# A nanobody against Pseudomonas valyl-tRNA synthetase

The starting design is a 126-residue nanobody whose loops lie across a largely helical surface of Pseudomonas valyl-tRNA synthetase. All structures and outcomes here come from computation, not experiment.

Target sequence: MRLVYCALACLTLSGVALSAQARNATEGERYLCRWGSTIASGAQAAKLSGVTRYGARQKLQARKFTKQWMRPMALGITEQTYDSDSRLKPDSVRQIYYDGCIRHEVARR

Starting design: QVQLVESGGGLVQPGGSLRLSCAASGFTFFSYSDNWVRQPPGKGLEWVSGIDGYTGKTTYADSVEGRFTIIRDNDKKMVYLQMTSLKTEDTAVYYCAKDSFTVDEDTLTVTTTTSEGQGTQVTVSS

A model of the two together, with the target as the first chain:
């Protein structure tokens, strides 16, 4: 894990390290994590409202995205949201997605 | 907590093929990546291949590209490493690793972790 895997081998980060890493996020990383948090929140809202996994997937397949990377990532975030049994409110999922995303992006550097 | 178990290692001749399996259990809220890493005898860890948790995009170390394929089956919670054209240099203990995210739903406290299995031995020898 030392040469090539070091960014992926990071251990769990404490709350102190998380705070410092959040302040060091780039504008690009913040944009990516905000965008993804909106997708995760929307997927949770659909799940809690009784929209099926298939229905949520079909909606994303029909949606227009401005960048080619967005649809695959939105589909992936939505699948994992539906894989969870969690009944957290959509805004809570937005918050935890964003926090986890920032920790992950900063730790990769 | 996520647990990973590797299997499928063994002794093969140069030029042979082998498929490693990684079974995942336990709960995560989001999974960022799955990876294969290896440790050759008397050496440090070397990253082999990865697959993005959201998009499924695959990446490979230069030394294995074209010979190894990482495969994920989300329904079975399995990750595989299909190895072909094996060389003696591929001899190592192979580990799967998962970068994931758990949450304490009472406090909304996020924890990111890297989980690893116990490893499976691959020996390529004449």
């Amino acid at each position: 894990m030392r040469l090539v895997y070091c960014a992926l081998a990071c251990l769990t980060l404490s709350g102190v390290a998380l705070s410092a890493q959040a302040r060091n996020a780039t504008e690009g990383e913040r944009y990516l994590c905000r965008w993804g948090s909106t997708i995760a929140s929307g997927a949770q809202a659909a799940k809690l409202s009784g929209v099926t996994r298939y229905g949520a997937r079909q909606k994303l397949q029909a949606r227009k995205f401005t960048k080619q990377w967005m649809r695959p990532m939105a589909l992936g975030i939505t699948e994992q949201t539906y894989d969870s049994d969690s009944r957290l409110k959509p805004d809570s999922v937005r918050q935890i997605y964003y926090d986890g995303c920032i920790r992950h992006e900063v730790a990769r550097r | 907590q996520v647990q990973l178990v590797e299997s499928g290692g063994g002794l093969v001749q140069p030029g042979g093929s082998l498929r490693l399996s990684c079974a995942a259990s336990g709960f995560t809220f989001f999974s960022y990546s799955d990876n294969w890493v290896r440790q050759p005898p008397g050496k440090g860890l070397e990253w082999v291949s990865g697959i993005d948790g959201y998009t499924g995009k695959t990446t490979y170390a230069d030394s294995v590209e074209g010979r190894f394929t990482i495969i994920r089956d989300n329904d079975k919670k399995m990750v595989y490493l299909q190895m072909t054209s094996l060389k003696t240099e591929d001899t190592a203990v192979y580990y799967c690793a998962k970068d994931s995210f758990t949450v304490d739903e009472d406090t909304l406290t996020v924890t990111t972790t890297t989980s690893e299995g116990q490893g499976t031995q691959v020996t390529v020898s004449s």

Numbering is sequential along each chain, without an antibody scheme. Binder Phe29, Phe101, Val103, Leu108 and Val110 gather around target Ile96. The backbones of binder Ser31 and Gly53 hydrogen-bond to target Gln80, while binder Tyr32 rests against target His104. Each trial modifies the best design so far and is compared with it.

## The helix from target Ile96 to His104

Trial 1. Binder Val110 touches target Ile96 and makes a backbone hydrogen bond to Arg103. How does Val110→Leu fare?

Prediction: It fares far worse. No reliable binding pose emerges, so the cause is uncertain, though the longer side chain may not fit.

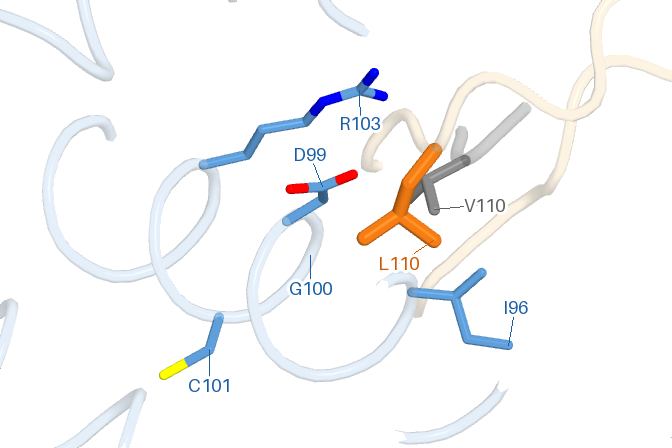
Val110→Leu overlaid on the earlier pose, with the old side chain gray, the new one orange and target residues, including Ile96 and Arg103, blue. The close-ups each come from a single predicted structure, whose polar contacts are dashed; the text goes by what most predictions agree on, which may be fewer bonds.

Trial 2. Binder Thr112 lies against target Arg103. What does Thr112→Arg do to binding strength?

Prediction: Computed strength falls sharply. Arg112 only grazes target Ala107, although binder Tyr32 gains a hydrogen bond to the target's Cys101 backbone. A positive charge may be unwelcome beside target Arg103.

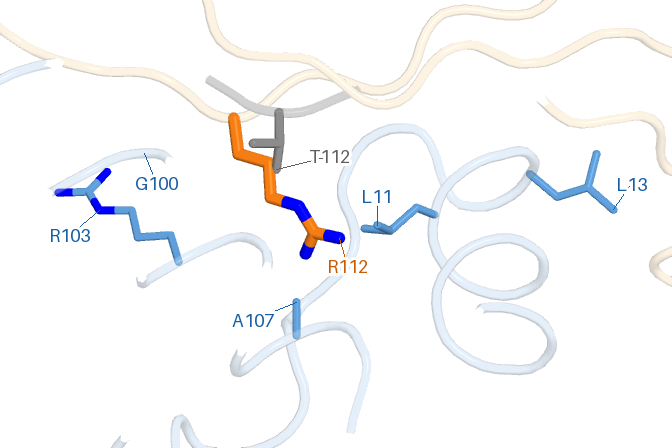
Thr112→Arg with target Arg103 and Ala107.

Trial 3. Binder Tyr32 touches target His104 and hydrogen-bonds to the Gly100 backbone. Would Tyr32→Phe disrupt binding?

Prediction: No, modelled binding looks about the same. Phe32 loses the hydrogen bond but meets target Cys101 and His104, suggesting that the ring matters more than the hydroxyl. The starting design is retained.

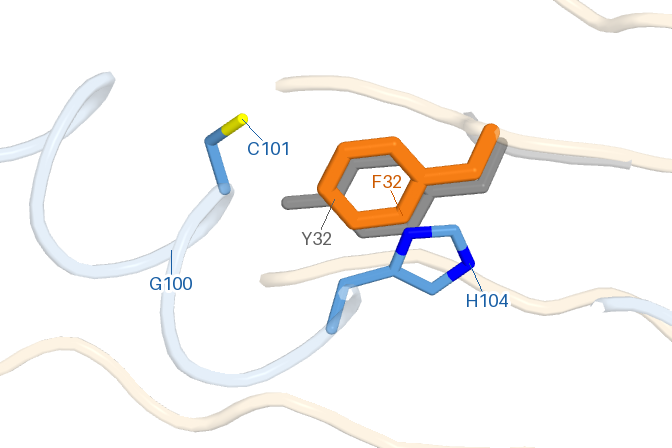
Tyr32→Phe with target Gly100, Cys101 and His104.

## Target Gln80 and the surrounding surface

Trial 4. Binder Ser31 bonds to target Gln80 through its backbone, and binder Tyr54 covers target Met73, Gly76, Ile77 and Gln80. Is binding weaker or stronger with Ser31→Leu and Tyr54→Asn?

Prediction: Stronger, and both mutations are carried forward. Leu31 keeps the backbone bond. Asn54 still touches target Met73, Gly76 and Ile77, and adds hydrogen bonds to Gln80 and the Ile77 backbone. A compact amide plausibly suits these polar groups, but this trial cannot divide the credit.

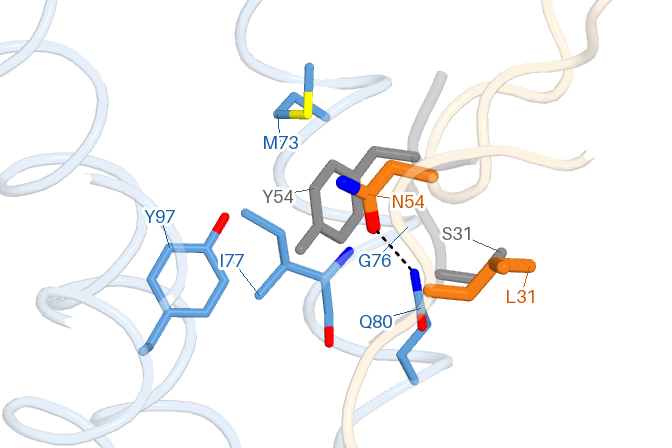
Ser31→Leu and Tyr54→Asn with target Met73, Ile77 and Gln80.

Trial 5. Binder Asp52 just brushes target Tyr5. Does Asp52→Arg make binding weaker or stronger?

Prediction: Much weaker. Arg52 forms a salt bridge with target Glu105 but sits near the positive charge of target Arg108. The pose shifts, and binder Asn54 loses its bond to target Ile77. Repulsion and displacement may outweigh the salt bridge.

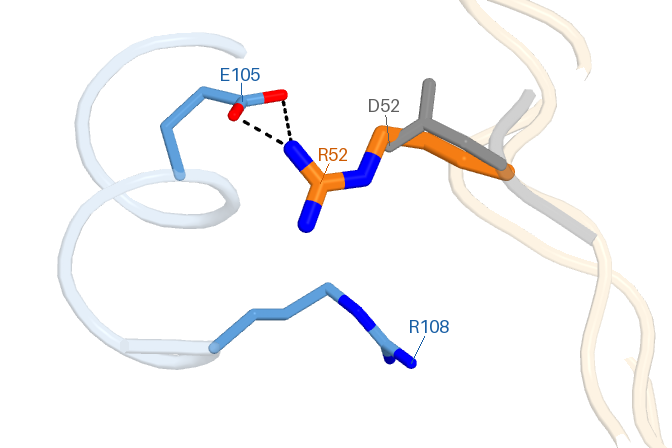
Asp52→Arg with target Glu105 and Arg108, the earlier binder overlaid on the new pose.

Trial 6. Binder Tyr32 now bonds to the backbones of target Gly100 and Cys101. The binder's own Glu105 hydrogen-bonds to target Ser86 and touches Leu88. How does the design fare with Tyr32→Trp and Glu105→His?

Prediction: It fares far worse, with no dependable pose. Both mutations replace hydrogen-bonding side chains, and either could be responsible.

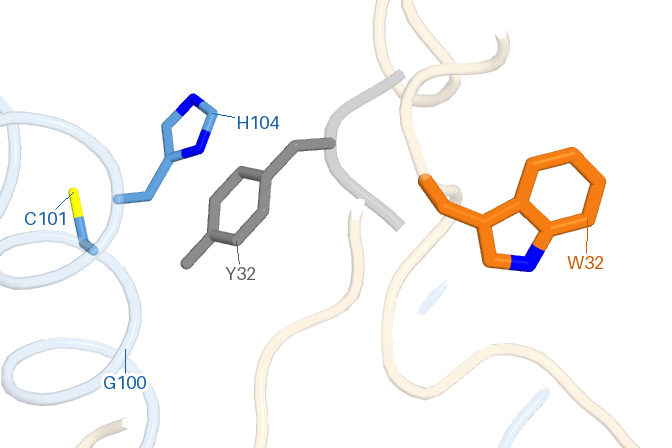
Tyr32→Trp overlaid on the earlier pose, with target Gly100, Cys101 and His104.

Trial 7. Binder Asn54 hydrogen-bonds to target Gln80 and the Ile77 backbone. What is the impact of Asn54→Tyr?

Prediction: Expected binding strength decreases. Tyr54 reaches target Tyr97, but both hydrogen bonds disappear and the binder shifts. Because Leu31 remains, this reversal isolates a benefit from Asn54, probably through those bonds.

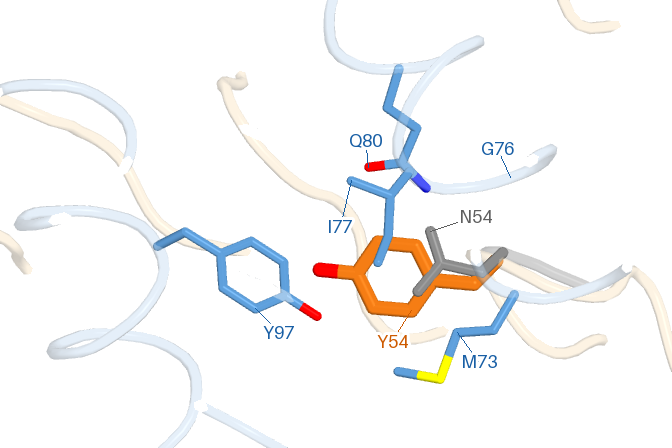
Asn54→Tyr with target Ile77, Gln80 and Tyr97.

## The patch between target Gln80 and Ile96

Trial 8. Binder Phe101 now rests on target Tyr97 and Gly100. Would Phe101→Val disrupt binding?

Prediction: No, it enhances modelled binding, and Val101 joins the best design so far. It touches target Ile96 in a shifted pose, where binder Phe29 gains target Ser84 and Val93, and binder Phe30 trades target Ile77 for Ala40. The smaller side chain may let the neighbouring loop settle better, despite losses such as binder Tyr32's bond to target Gly100.

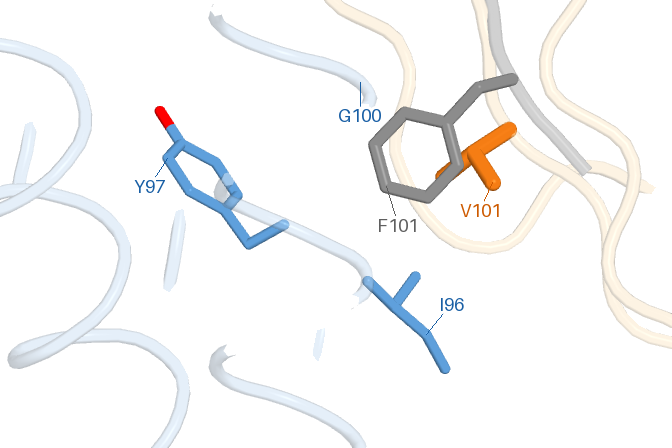
Phe101→Val with target Ile96, Tyr97 and Gly100.

Trial 9. Binder Leu31 holds target Gln80 through a backbone hydrogen bond. Is Leu31→Phe bad news for binding?

Prediction: No, it is roughly neutral, and Leu31 stays. Phe31 keeps the bond and also leans on Gln80. Serine, leucine and phenylalanine all make this bond, so the backbone seems to matter most here.

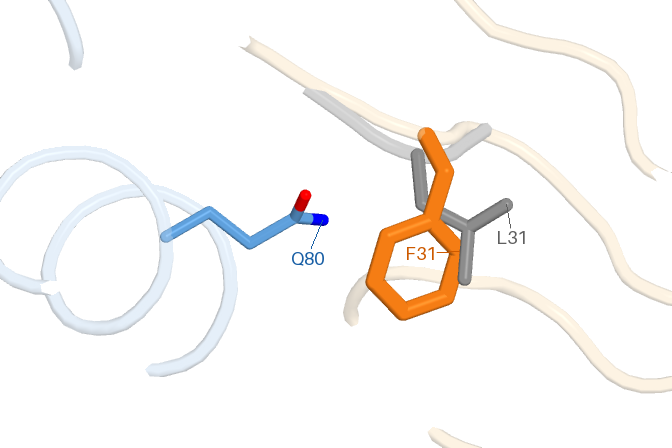
Leu31→Phe with target Gln80.

Trial 10. Binder Phe30 nestles among target Ala40, Gln80, Val93, Ile96 and Tyr97, while binder Val103 touches Ile96. Is binding weaker or stronger with Phe30→Val and Val103→Met?

Prediction: Far weaker, and the binder cannot be placed reliably. Removing the ring may leave a cavity, or methionine may crowd target Ile96. The two effects are not separated.

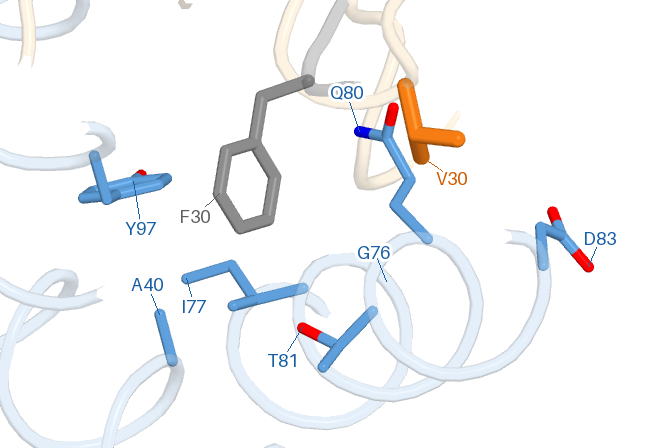
Phe30→Val overlaid on the earlier pose, with target Ala40, Gln80 and Tyr97.

## Binder Tyr32 and the wider interface

Trial 11. Binder Tyr32 now bonds to the backbones of target Tyr97 and Cys101 and also touches Gly100 and His104. Binder Asn54 bonds to target Ile77 and Gln80. How does Tyr32→Phe with Asn54→Tyr fare?

Prediction: It fares worse. Both rings pack against the target in a shifted pose, but neither position keeps its hydrogen bonds. The earlier single mutations point to position 54 as the likelier cause.

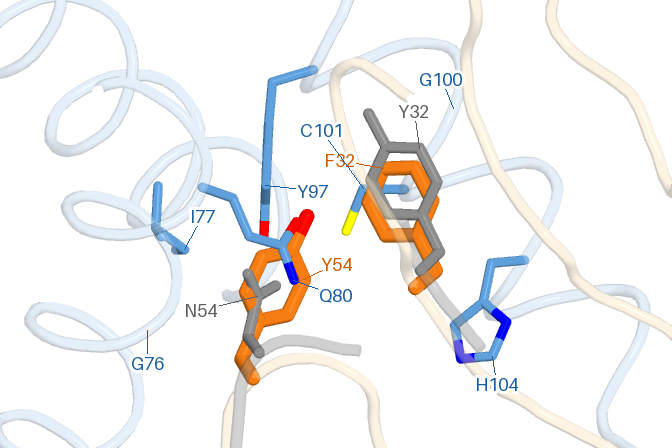
Tyr32→Phe and Asn54→Tyr with target Ile77, Gln80, Tyr97 and Cys101.

Trial 12. Binder Tyr32 spans the target helix from Tyr97 to His104, whereas binder Leu108 no longer has a consistent contact. How do Tyr32→Asn and Leu108→Ser affect binding strength?

Prediction: Computed strength drops steeply, and no trustworthy pose results. Asparagine may be too small to replace the ring, although serine could also unsettle its own loop.

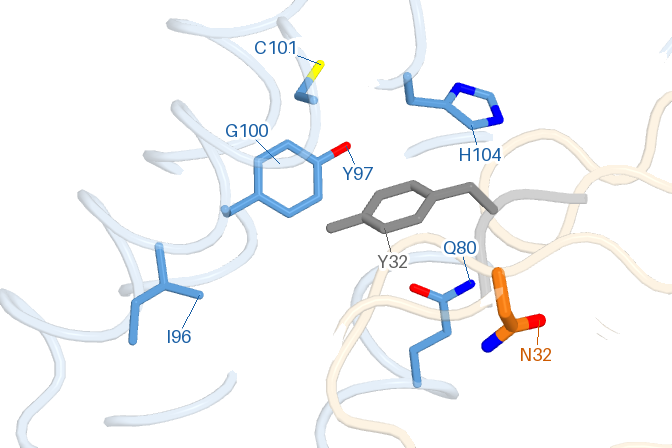
Tyr32→Asn with target Tyr97, Cys101 and His104.

Trial 13. Binder Tyr32 and Asn54 both bond to the target backbone, the former at Tyr97 and Cys101, the latter at Ile77. Would Tyr32→Leu with Asn54→Met disrupt binding?

Prediction: Yes, modelled binding is severely disrupted. The binder moves, with Leu32 touching only target His104 and Met54 meeting target Ile77, Gln80 and Tyr97. Lost hydrogen bonds and reduced packing at position 32 probably contribute.

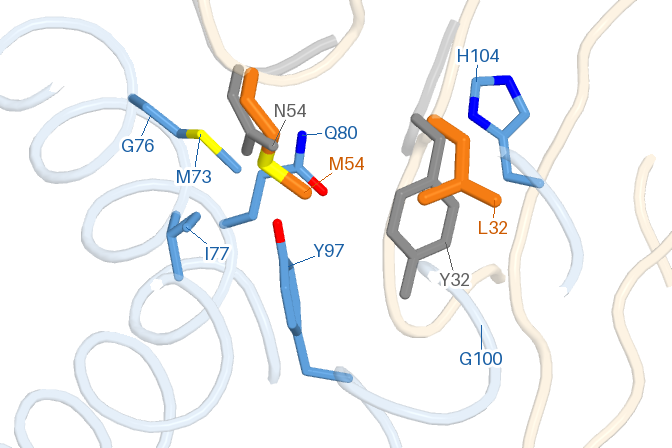
Tyr32→Leu and Asn54→Met with target Ile77, Gln80, Tyr97 and His104.

Trial 14. Binder Tyr32 lies over target Gly100 and Cys101, while binder Thr111 has no lasting partner on the target. Is Tyr32→Val with Thr111→Tyr bad news for binding?

Prediction: Yes, binding is expected to suffer greatly. Without a credible pose, contacts cannot explain the result, though losing the ring at position 32 is a plausible cause.

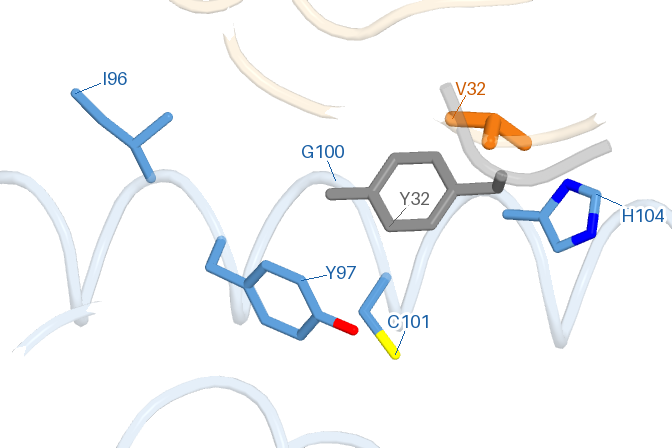
Tyr32→Val with target Tyr97, Gly100 and Cys101.

Trial 15. Binder Tyr32 and Asp99 both touch target His104, and Asp99 hydrogen-bonds to it. Is binding weaker or stronger with Tyr32→Asn and Asp99→Gln?

Prediction: Much weaker, with the binder's placement uncertain. Changing two partners of target His104 may loosen this end of the interface, but neither mutation is tested alone.

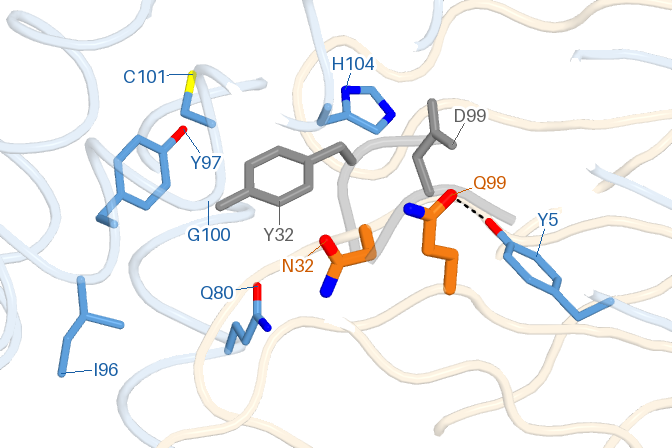
Tyr32→Asn and Asp99→Gln with target Tyr97, Cys101 and His104.

Trial 16. Binder Tyr32 bonds to the target helix backbone, and binder Asp99 to target His104. How does Tyr32→Ile with Asp99→Tyr fare?

Prediction: It fares far worse. Ile32 touches only target His104, and Tyr99 meets target Leu11 and His104 without a hydrogen bond. As the pose shifts, binder Phe30 loses target Val93 and Ile96, suggesting that the disturbance spreads to the hydrophobic patch.

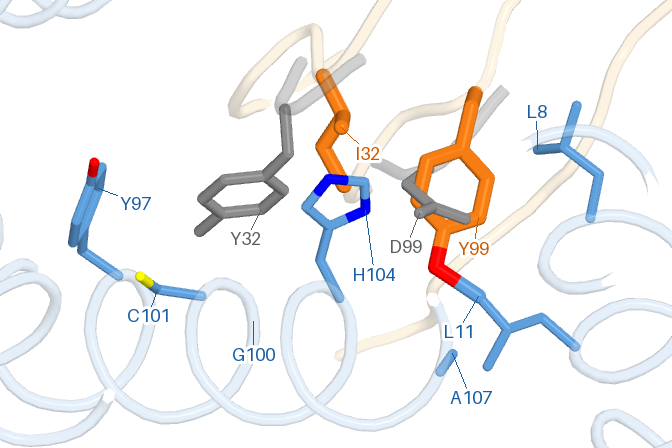
Tyr32→Ile and Asp99→Tyr with target Leu11, Tyr97 and His104.

## The whole interface

The overall best design comes from trial 8. It carries Ser31→Leu, Tyr54→Asn and Phe101→Val, and is predicted to bind better than the start, with a confidently modelled interface.

Final design: QVQLVESGGGLVQPGGSLRLSCAASGFTFFLYSDNWVRQPPGKGLEWVSGIDGNTGKTTYADSVEGRFTIIRDNDKKMVYLQMTSLKTEDTAVYYCAKDSVTVDEDTLTVTTTTSEGQGTQVTVSS

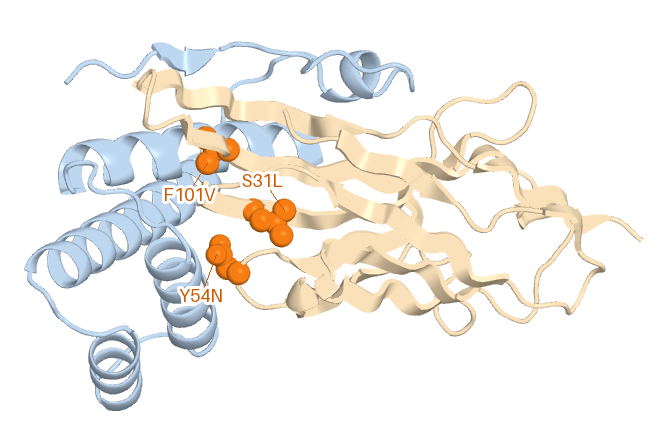
The final complex, with the target pale blue, the binder pale orange and side chains that differ from the start as orange spheres.

The predictions favor a hydrophobic centre bordered by hydrogen bonds. Binder Phe29 and Phe30 supply rings near target Val93, while valines at binder positions 101, 103 and 110 surround target Ile96. Single mutations support valine over phenylalanine at 101 and over leucine at 110. Phe30 and Val103 are supported only jointly, and Phe29 is untested.

At the border, the predictions favor a small hydrogen-bonding side chain, asparagine, at binder position 54, and tyrosine or phenylalanine at 32. Every other replacement at 32 fares far worse, though always alongside a second mutation. Position 31 appears tolerant because it bonds through its backbone. Binder Asp99 and Glu105 seem worth keeping as polar partners for target His104 and Ser86, again on paired evidence.

The predictions argue against arginine at binder positions 52 and 112, near the target's own arginines, against extra bulk beside target Ile96, and against trading the hydrogen bonds of binder Asn54 for a larger packing surface.